# Antibody mutations at the interface with a DUF6457 protein

The starting design was an antibody Fv modelled against a DUF6457 domain-containing protein from Actinomycetes. All structures and binding effects described here were predicted by computation, and none was measured in a laboratory.

Target sequence: MTVLDDWVTAACAELGLDPGQVPVPAVLDLARDVAHQVLRPGAPVTAYLLGLAVGRGADPAATAARLSELAGTWPVELGGDPHPRSDPDGPVRD

Starting antibody, numbered sequentially along each chain: VH: QVQLVQSGAEVKKPGASVKVSCKAFGYTFTSPVMHWVRQAPGQGLEWVGWINLTYGFTRYAQKFQGRVTMTRDTSISTAYMELSRLRSDDTAVYYCARGHPYHYRVFGSWGQGTMVTVSS VL: DIQMTQSPSSVSASVGDRVTIACQASQYIENDLNWYQQRPGKAPQLLIYKASTLQSGVPSRFSGSGSGTDFTLTINSLQPEDFATYYCQQDGDPPFTFGGGTKLEIK

A model of the two together, with the target as the first chain:
């Protein structure tokens, strides 16, 4: 049991949710991908977007995977990297 | 389960270009990320790069930057890899590999390979 | 770039044997480690991803373990179809790199 597991259990109880249905590892992996490949504040925002999509009926695992691959393949020049707007010759392809 | 079928073997002279195609069949649920990996005769595997087929975003291993271009034509479910200014050490089998449905960086399904031979 | 060192480069074994293959990363990669099998003249096929997760359709005699920098592929009770070359591959940081391969030969 971790502090995170205890927190998720408590938060789910407050919200009337089943903690067994929370894909914590997938959410953490997605947040890491966004923070490193896009920008750090995007991580909590993207986690919220995942929750919205799932709440509307999207499959949690598939939706997290699609967001991870968008984030992971995000062009370096568009993200929060030191060079995003100063390198217009970056890999832009159709 | 996706099936990937690649174009046929090519023989090229140094300095030429080659364009290998990879057509996807039976796509129902898989990653839109297509990787390209090569294998020189009798040697190991080397990652060339990826293309996100949905958005066209690419990333190439540094050693191929400037010589490789990955593209796609979504209307015929086909990805392409073009390698220019060929030299003899580019002789290899070139594979396309589709990302695992849940883990795009894992090479879940592979094409049969395309032998590219560069000789004078 | 992350260097992947695979050992041994080859191993001879008999049907029914247990074989272990080691893979070491030059830096910490958590569990971002995959294993592929390549039979002669064929494309590689995914066996294991995230260090220990068996790909669908892969026999349970294959298993993976390890984390951080040291990883192991284990094949229990070798079958005739298992004689192939095995590659580890890191997917934590591009360029994604492969070990040099381990050729498993019939004794």
């Amino acid at each position: 049991m971790t502090v995170l597991d205890d927190w998720v259990t408590a938060a789910c109880a407050e919200l009337g949710l089943d903690p067994g249905q929370v894909p914590v590892p997938a959410v953490l992996d997605l947040a890491r991908d966004v923070a490193h490949q896009v920008l750090r504040p995007g991580a909590p925002v993207t986690a919220y977007l995942l929750g919205l999509a799932v709440g509307r009926g999207a499959d949690p695992a598939a939706t997290a995977a699609r967001l991870s691959e968008l984030a992971g393949t995000w062009p370096v020049e568009l993200g929060g990297d030191p060079h995003p707007r100063s390198d217009p010759d970056g890999p832009v392809r159709d | 389960q996706v099936q990937l079928v690649q174009s046929g073997a090519e023989v090229k002279k140094p300095g030429a270009s080659v364009k290998v195609s990879c057509k996807a069949f039976g796509y129902t649920f898989t990653s839109p990320v297509m990787h390209w990996v090569r294998q020189a005769p009798g040697q190991g595997l080397e990652w060339v790069g990826w293309i996100n087929l949905t958005y066209g975003f690419t990333r190439y291993a540094q050693k191929f930057q400037g010589r490789v271009t990955m593209t796609r034509d979504t209307s015929i479910s086909t990805a392409y890899m073009e390698l220019s200014r060929l030299r003899s050490d580019d002789t290899a089998v070139y594979y396309c590999a589709r990302g695992h449905p849940y883990h795009y960086r894992v090479f879940g399904s592979w094409g049969q390979g395309t032998m590219v031979t560069v000789s004078s | 770039d992350i260097q992947m060192t695979q050992s041994p480069s080859s191993v001879s074994a008999s049907v029914g044997d247990r074989v272990t293959i080691a893979c070491q990363a030059s830096q910490y990669i958590e569990n971002d480690l995959n294993w592929y099998q390549q039979r002669p003249g064929k494309a590689p096929q995914l066996l294991i991803y995230k260090a220990s997760t068996l790909q669908s359709g892969v026999p349970s005699r294959f298993s993976g373990s390890g984390s951080g920098t040291d990883f192991t592929l284990t094949i229990n009770s070798l079958q005739p179809e298992d004689f192939a070359t095995y590659y580890c591959q890191q997917d934590g940081d591009p360029p994604f790199t492969f070990g040099g391969g381990t050729k498993l030969e019939i004794k």

The heavy chain lay along a target helix. Heavy-chain Phe29 and Tyr102 met it around Ala62, while heavy-chain Pro32, Val33 and Tyr104 surrounded its Glu69. Heavy-chain Trp50, Asn52, Tyr55 and Phe57 covered the target from Leu70 to Pro75. Light-chain Glu30 and Lys50 formed salt bridges with target Arg32 and Asp29, respectively.

Each mutant was built on, and compared with, the best design so far, called the incumbent.

## Heavy-chain V33L

Heavy-chain Val33, in CDR-H1, rested against target Glu69. With leucine there, the mutant was inferior by the score. It could not be placed reliably on the target, perhaps because the longer side chain crowded the helix.

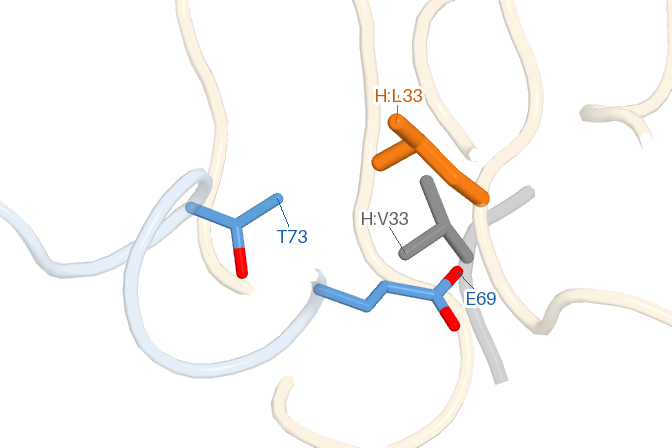
Heavy-chain V33L beside target Glu69 and Thr73, with the old side chain gray, the new one orange and target residues blue. The close-ups each come from a single predicted structure, whose polar contacts are dashed; the text follows the consensus of the predictions, so the two can differ.

## Heavy-chain R59Y

Heavy-chain Arg59, in CDR-H2, only grazed target Gln37. Its replacement by tyrosine scored as inferior. No dependable pose emerged, so the contacts left the loss unexplained.

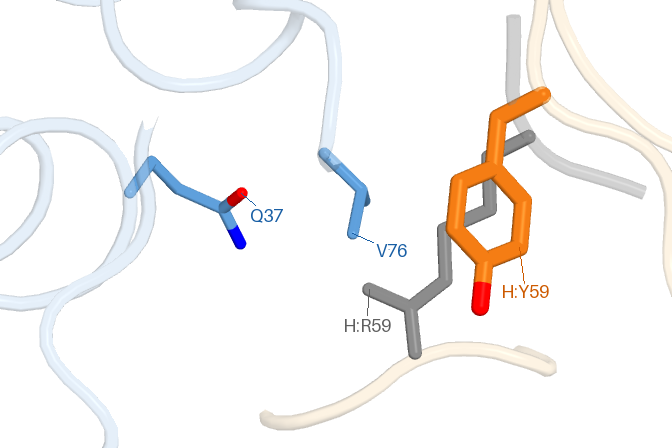
Heavy-chain R59Y with target Gln37 and Val76.

## Heavy-chain Y104N

In CDR-H3, heavy-chain Tyr104 lay across target Ser68, Glu69 and Gly72. The asparagine mutant was far inferior by the score, and its placement was uncertain. Glycine leaves a flat patch on a helix that an aromatic ring can cover, and the small, polar asparagine probably could not.

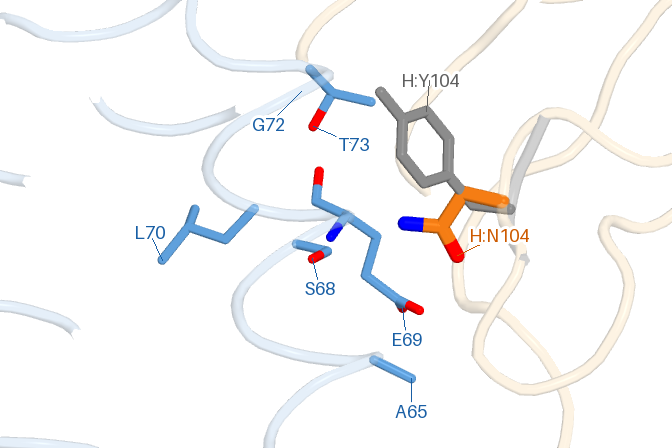
Heavy-chain Y104N, laid onto the incumbent's pose, with target Ser68, Glu69, Gly72 and Thr73.

## Heavy-chain F57N/Y102V and light-chain E30D

Heavy-chain Phe57 touched target Thr73 and Pro75, heavy-chain Tyr102 covered target Ala61 and Ala62, and light-chain Glu30 paired with target Arg32. Changing all three gave a far inferior score and no trustworthy pose. Losing two rings and shortening an acidic side chain could each have contributed, but their effects could not be separated.

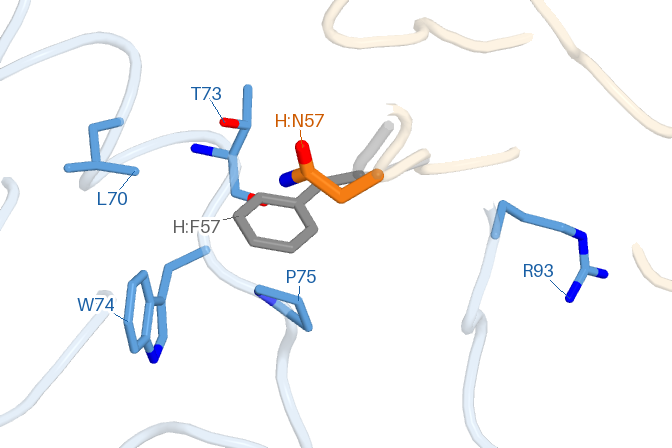
Heavy-chain F57N, superimposed on the incumbent's pose, with target Leu70, Thr73, Trp74 and Pro75.

## Heavy-chain V33T

Heavy-chain Val33 offered target Glu69 only nonpolar contact. The threonine mutant was superior by the score and became the incumbent.

Thr33 hydrogen-bonded to Glu69 through both backbone and side chain. Threonine has nearly the shape of valine, with a hydroxyl replacing one methyl, so it likely gave the carboxylate a partner without needing more room. Heavy-chain Pro32 also gained contact with target Arg66, while heavy-chain Tyr104 left target Ser68.

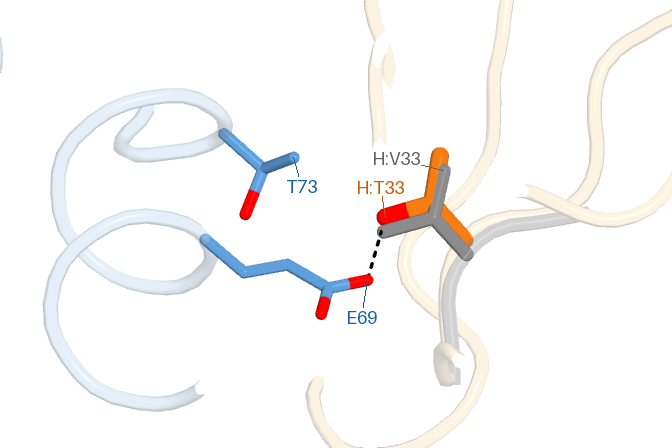
Heavy-chain V33T with target Glu69 and Thr73.

## Heavy-chain Y104W

Heavy-chain Tyr104 now covered target Glu69, Gly72 and Thr73. Tryptophan proved superior by the score and was carried forward.

Trp104 touched the same three residues, although the pose shifted and heavy-chain Phe29, Pro32 and Pro101 lost contacts with target Arg66. The ranking of tryptophan over tyrosine over asparagine suggested that this patch rewarded a broad aromatic face.

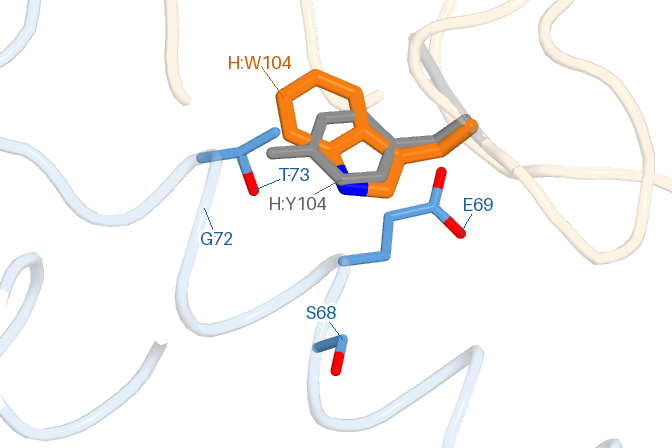
Heavy-chain Y104W, with the old binder laid onto the new pose, beside target Ser68, Glu69, Gly72 and Thr73.

## Heavy-chain P32Y

Heavy-chain Pro32 sat against target Glu69. By the score, tyrosine was inferior here. It only brushed target Arg66 and Glu69, and in the altered pose heavy-chain Ser31 traded its hydrogen bond to Glu69 for a backbone bond to Arg66. The compact, rigid proline may have held the loop in a better shape.

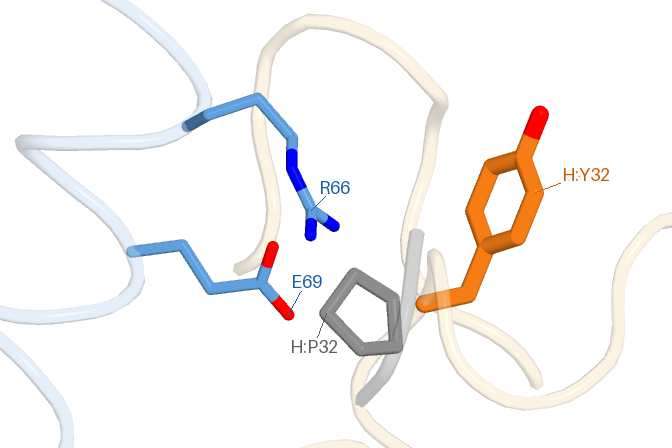
Heavy-chain P32Y with target Arg66 and Glu69.

## Heavy-chain T33V/F57W and light-chain D93G

Heavy-chain Thr33 bonded to target Glu69, and heavy-chain Phe57 lay on target Thr73, Trp74 and Pro75. Light-chain Asp93, in CDR-L3, touched target Arg85 and hydrogen-bonded to Ser86 beside it. The triple mutant was inferior by the score.

The pose moved, with Trp57 meeting target Leu70, Trp74 and Pro75, while Val33 and Gly93 hardly reached the target. The lost hydrogen bonds were a plausible cause, though this mutant isolated no single mutation.

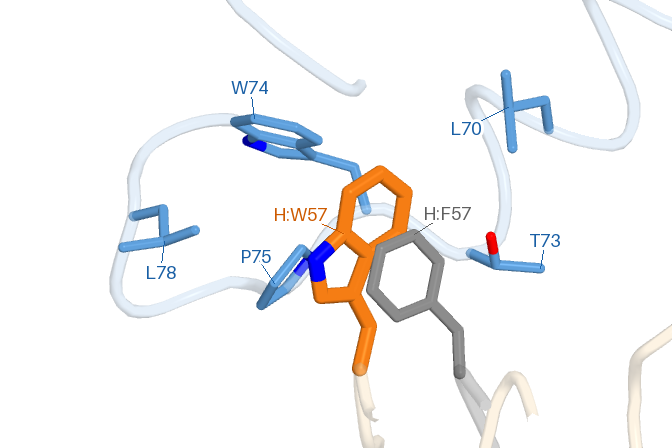
Heavy-chain F57W with target Leu70, Thr73, Trp74, Pro75 and Leu78.

## Light-chain P95L

Light-chain Pro95, in CDR-L3, had no consistent contact with the target. Leucine left the score about level, and the incumbent stayed. Leu95 found no steady partner either, though a shift in pose restored contacts from heavy-chain Pro32 and Pro101 to target Arg66.

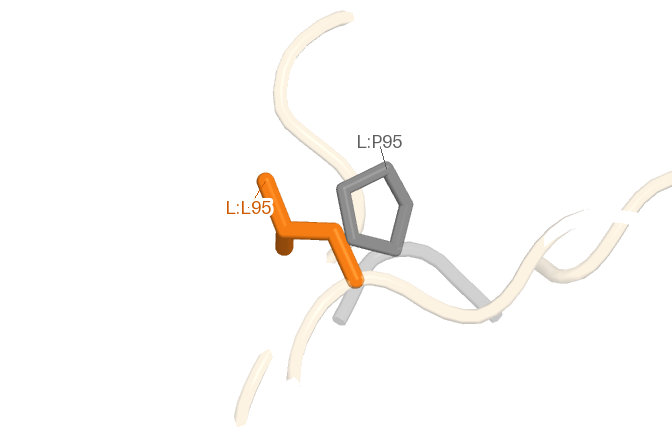
Light-chain P95L, with the old binder laid onto the new pose and no target residue near enough to draw.

## Heavy-chain Y102F

Heavy-chain Tyr102 leaned on target Ala61 and Ala62. Phenylalanine was roughly equivalent by the score and was not adopted. Despite a change in pose it covered both alanines, suggesting that the hydroxyl added little at this nonpolar patch.

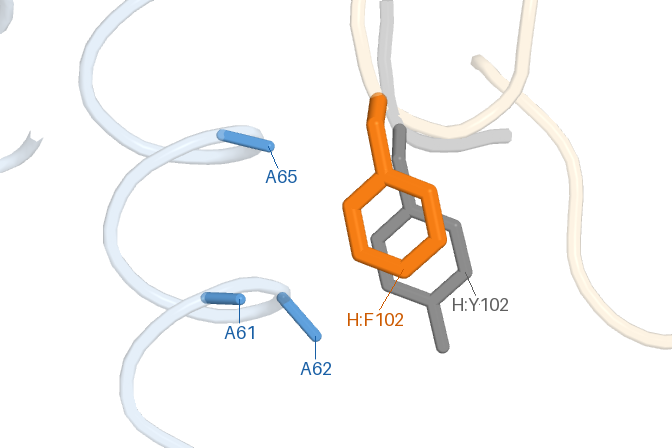
Heavy-chain Y102F with target Ala61, Ala62 and Ala65.

## Heavy-chain P32W/R59V and light-chain D93Q

Heavy-chain Pro32 touched target Glu69, heavy-chain Arg59 had no stable partner, and light-chain Asp93 engaged target Arg85 and Ser86. Together, the mutations were far inferior by the score.

In the shifted complex, Trp32 merely skimmed target Glu69, Val59 had no lasting contact, and Gln93 just reached target Pro84. Poorer packing and the missing bonds to Ser86 may both have mattered.

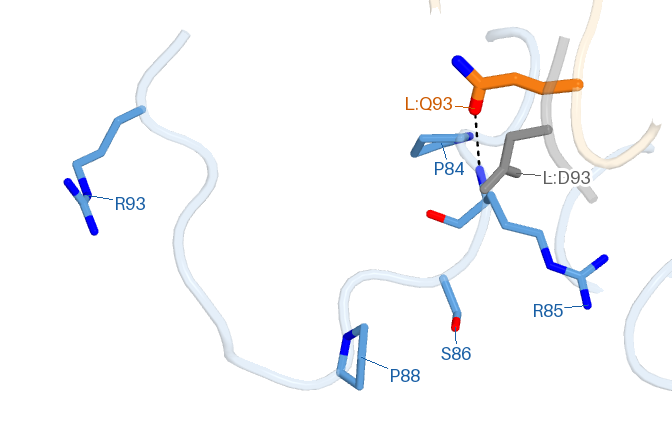
Light-chain D93Q with target Pro84, Arg85, Ser86 and Pro88.

## Heavy-chain P101V and light-chain G92D/P94Q

Heavy-chain Pro101 scarcely met target Ala65, light-chain Gly92 grazed target Arg85, and light-chain Pro94 had no regular contact. This mutant scored as superior, and all three mutations entered the incumbent.

The pose shifted, and the backbone of Val101 bonded to target Arg66. Asp92 nestled against target Arg85 and Ser86, hydrogen-bonding to both backbones and to the serine side chain, while Gln94 lightly touched target Gly72. Elsewhere, heavy-chain Arg59 bonded to the backbone of target Trp74, light-chain Tyr28 reached target Ser86 and Pro88, and heavy-chain Phe57 left target Thr73.

Aspartate readily accepts hydrogen bonds from the exposed amides of a loop, which made Asp92 an attractive explanation, but the gain could be assigned only to the three mutations together.

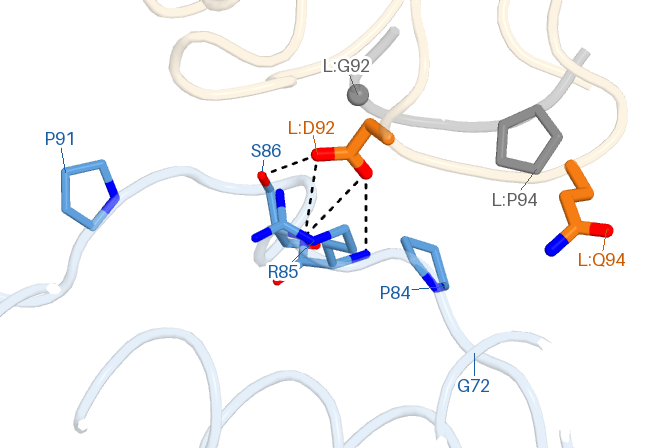
Light-chain G92D/P94Q with target Gly72, Pro84, Arg85, Ser86 and Pro91.

## Heavy-chain V101W/R105Y and light-chain D93G

Heavy-chain Val101 bonded to target Arg66, heavy-chain Arg105 lay against the similarly charged target Arg85, and light-chain Asp93 now touched target Pro84. The combination was far inferior by the score and yielded no reliable pose. Any benefit from removing the charge repulsion was apparently outweighed, though by which change remained unclear.

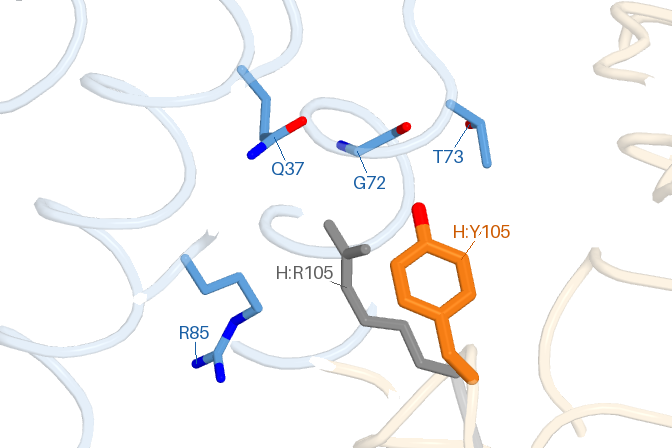
Heavy-chain R105Y, laid onto the incumbent's pose, with target Gln37, Gly72, Thr73 and Arg85.

## Light-chain D93K

Light-chain Asp93 rested on target Pro84. Reversing its charge produced an inferior score. Lys93 kept that contact, but light-chain Asp92 no longer packed against target Arg85, and light-chain Tyr28 lost target Gly90 and Pro91. A positive charge near Arg85 may have unsettled the target loop.

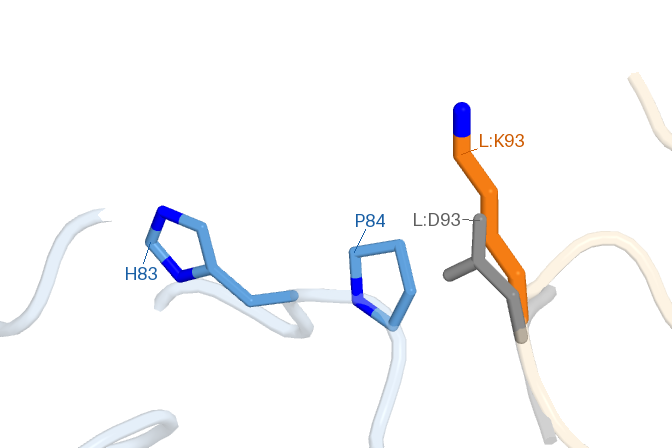
Light-chain D93K with target His83 and Pro84.

## Heavy-chain T33Y

Heavy-chain Thr33 held target Glu69 through hydrogen bonds. Tyrosine was far inferior by the score, and the complex could not be modelled with confidence. Although tyrosine also carries a hydroxyl, its ring was probably too large for a site where even leucine had fared poorly.

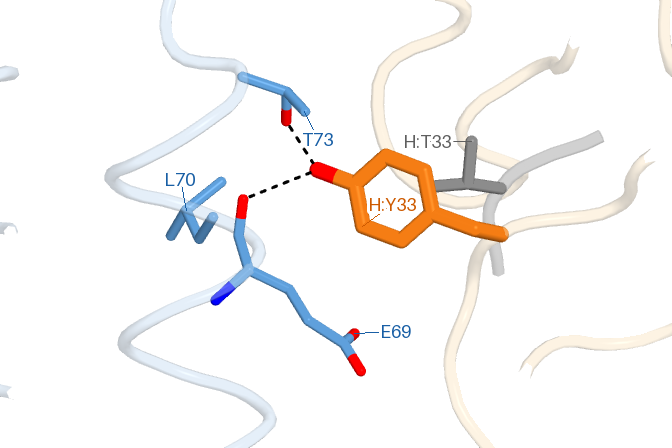
Heavy-chain T33Y with target Glu69, Leu70 and Thr73.

## Light-chain E30W

Light-chain Glu30, in CDR-L1, formed a salt bridge with target Arg32. The tryptophan mutant scored as inferior.

Trp30 hydrogen-bonded to target Asp87 and lay against it, Gly90 and Pro91. As the pose changed, heavy-chain Arg59 and Arg105 gained bonds to the target backbone, while heavy-chain Asn52 lost its packing against target Thr73. The new contacts apparently did not make up for the salt bridge and the earlier fit.

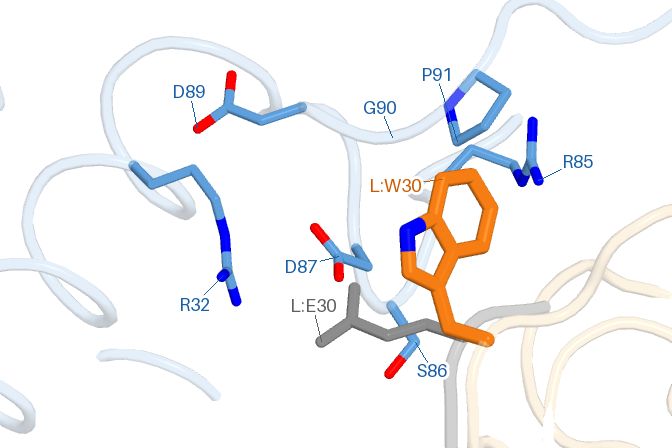
Light-chain E30W with target Arg32, Asp87, Gly90 and Pro91.

## Light-chain D32L

Light-chain Asp32, also in CDR-L1, made a salt bridge with target Arg85. By the score, leucine was far inferior. It made no steady contact, and heavy-chain Arg59, heavy-chain Arg105 and light-chain Tyr28 lost contacts too. Leucine resembles aspartate in shape but has no charge, so the salt bridge likely anchored the target loop for its neighbours.

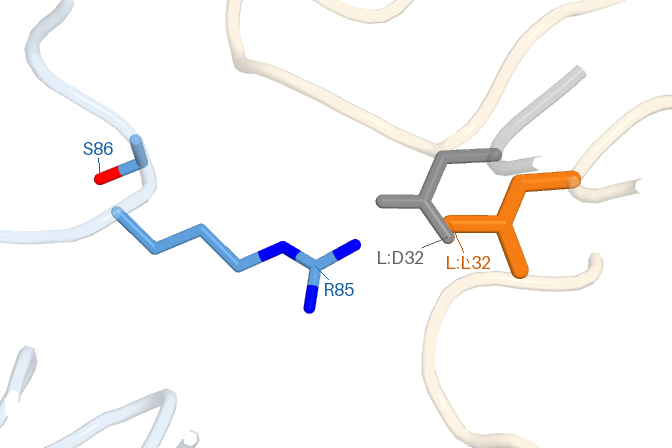
Light-chain D32L with target Arg85 and Ser86.

## Heavy-chain T33V

Heavy-chain Thr33, hydrogen-bonded to target Glu69, was returned to valine on its own. The reversion was inferior by the score. Val33 still touched Glu69 but made no hydrogen bond, supporting the inference that the hydroxyl mattered as well as the size.

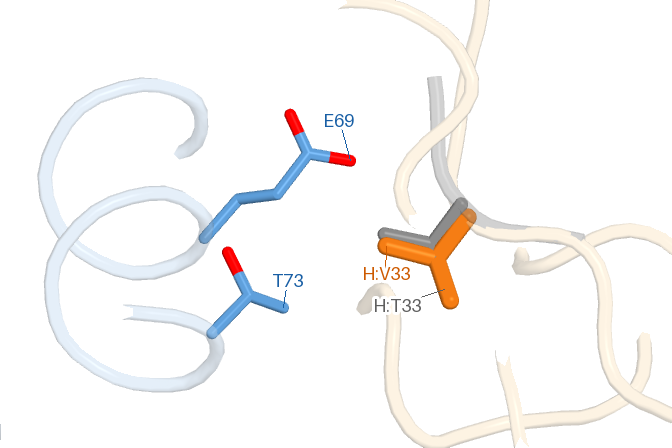
Heavy-chain T33V with target Glu69 and Thr73.

## Heavy-chain V33T/P101V/Y104W and light-chain G92D/P94Q together

The best design overall carried these five mutations. It was far superior to the start by the score, and its interface was predicted with confidence.

Final sequence: VH: QVQLVQSGAEVKKPGASVKVSCKAFGYTFTSPTMHWVRQAPGQGLEWVGWINLTYGFTRYAQKFQGRVTMTRDTSISTAYMELSRLRSDDTAVYYCARGHVYHWRVFGSWGQGTMVTVSS VL: DIQMTQSPSSVSASVGDRVTIACQASQYIENDLNWYQQRPGKAPQLLIYKASTLQSGVPSRFSGSGSGTDFTLTINSLQPEDFATYYCQQDDDQPFTFGGGTKLEIK

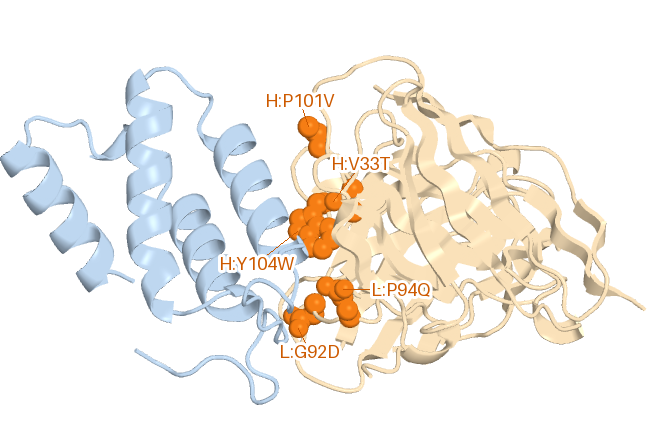
The whole final complex, with the target pale blue, the binder pale orange and side chains that differ from the start as orange spheres.

## What the predictions favored

Along the target helix, the predictions favored a small hydrogen-bond donor, threonine, at heavy-chain position 33 facing target Glu69, and a broad aromatic, tryptophan, at heavy-chain position 104 over target Gly72. Heavy-chain Pro32 and Arg59 were each preferred to tyrosine, while heavy-chain position 102 accepted either tyrosine or phenylalanine against the target alanines.

On the light chain, they favored acidic side chains: Glu30 for target Arg32, Asp32 for target Arg85, and Asp93 beside the same target loop. Light-chain Asp92 bonded to that loop, although it was favored only as part of a set with light-chain Gln94 and heavy-chain Val101.

For predicted binding, the main changes to avoid were bulk at heavy-chain position 33, a small polar residue at heavy-chain position 104, a positive charge at light-chain position 93, and hydrophobic replacements for the acids paired with the target's arginines.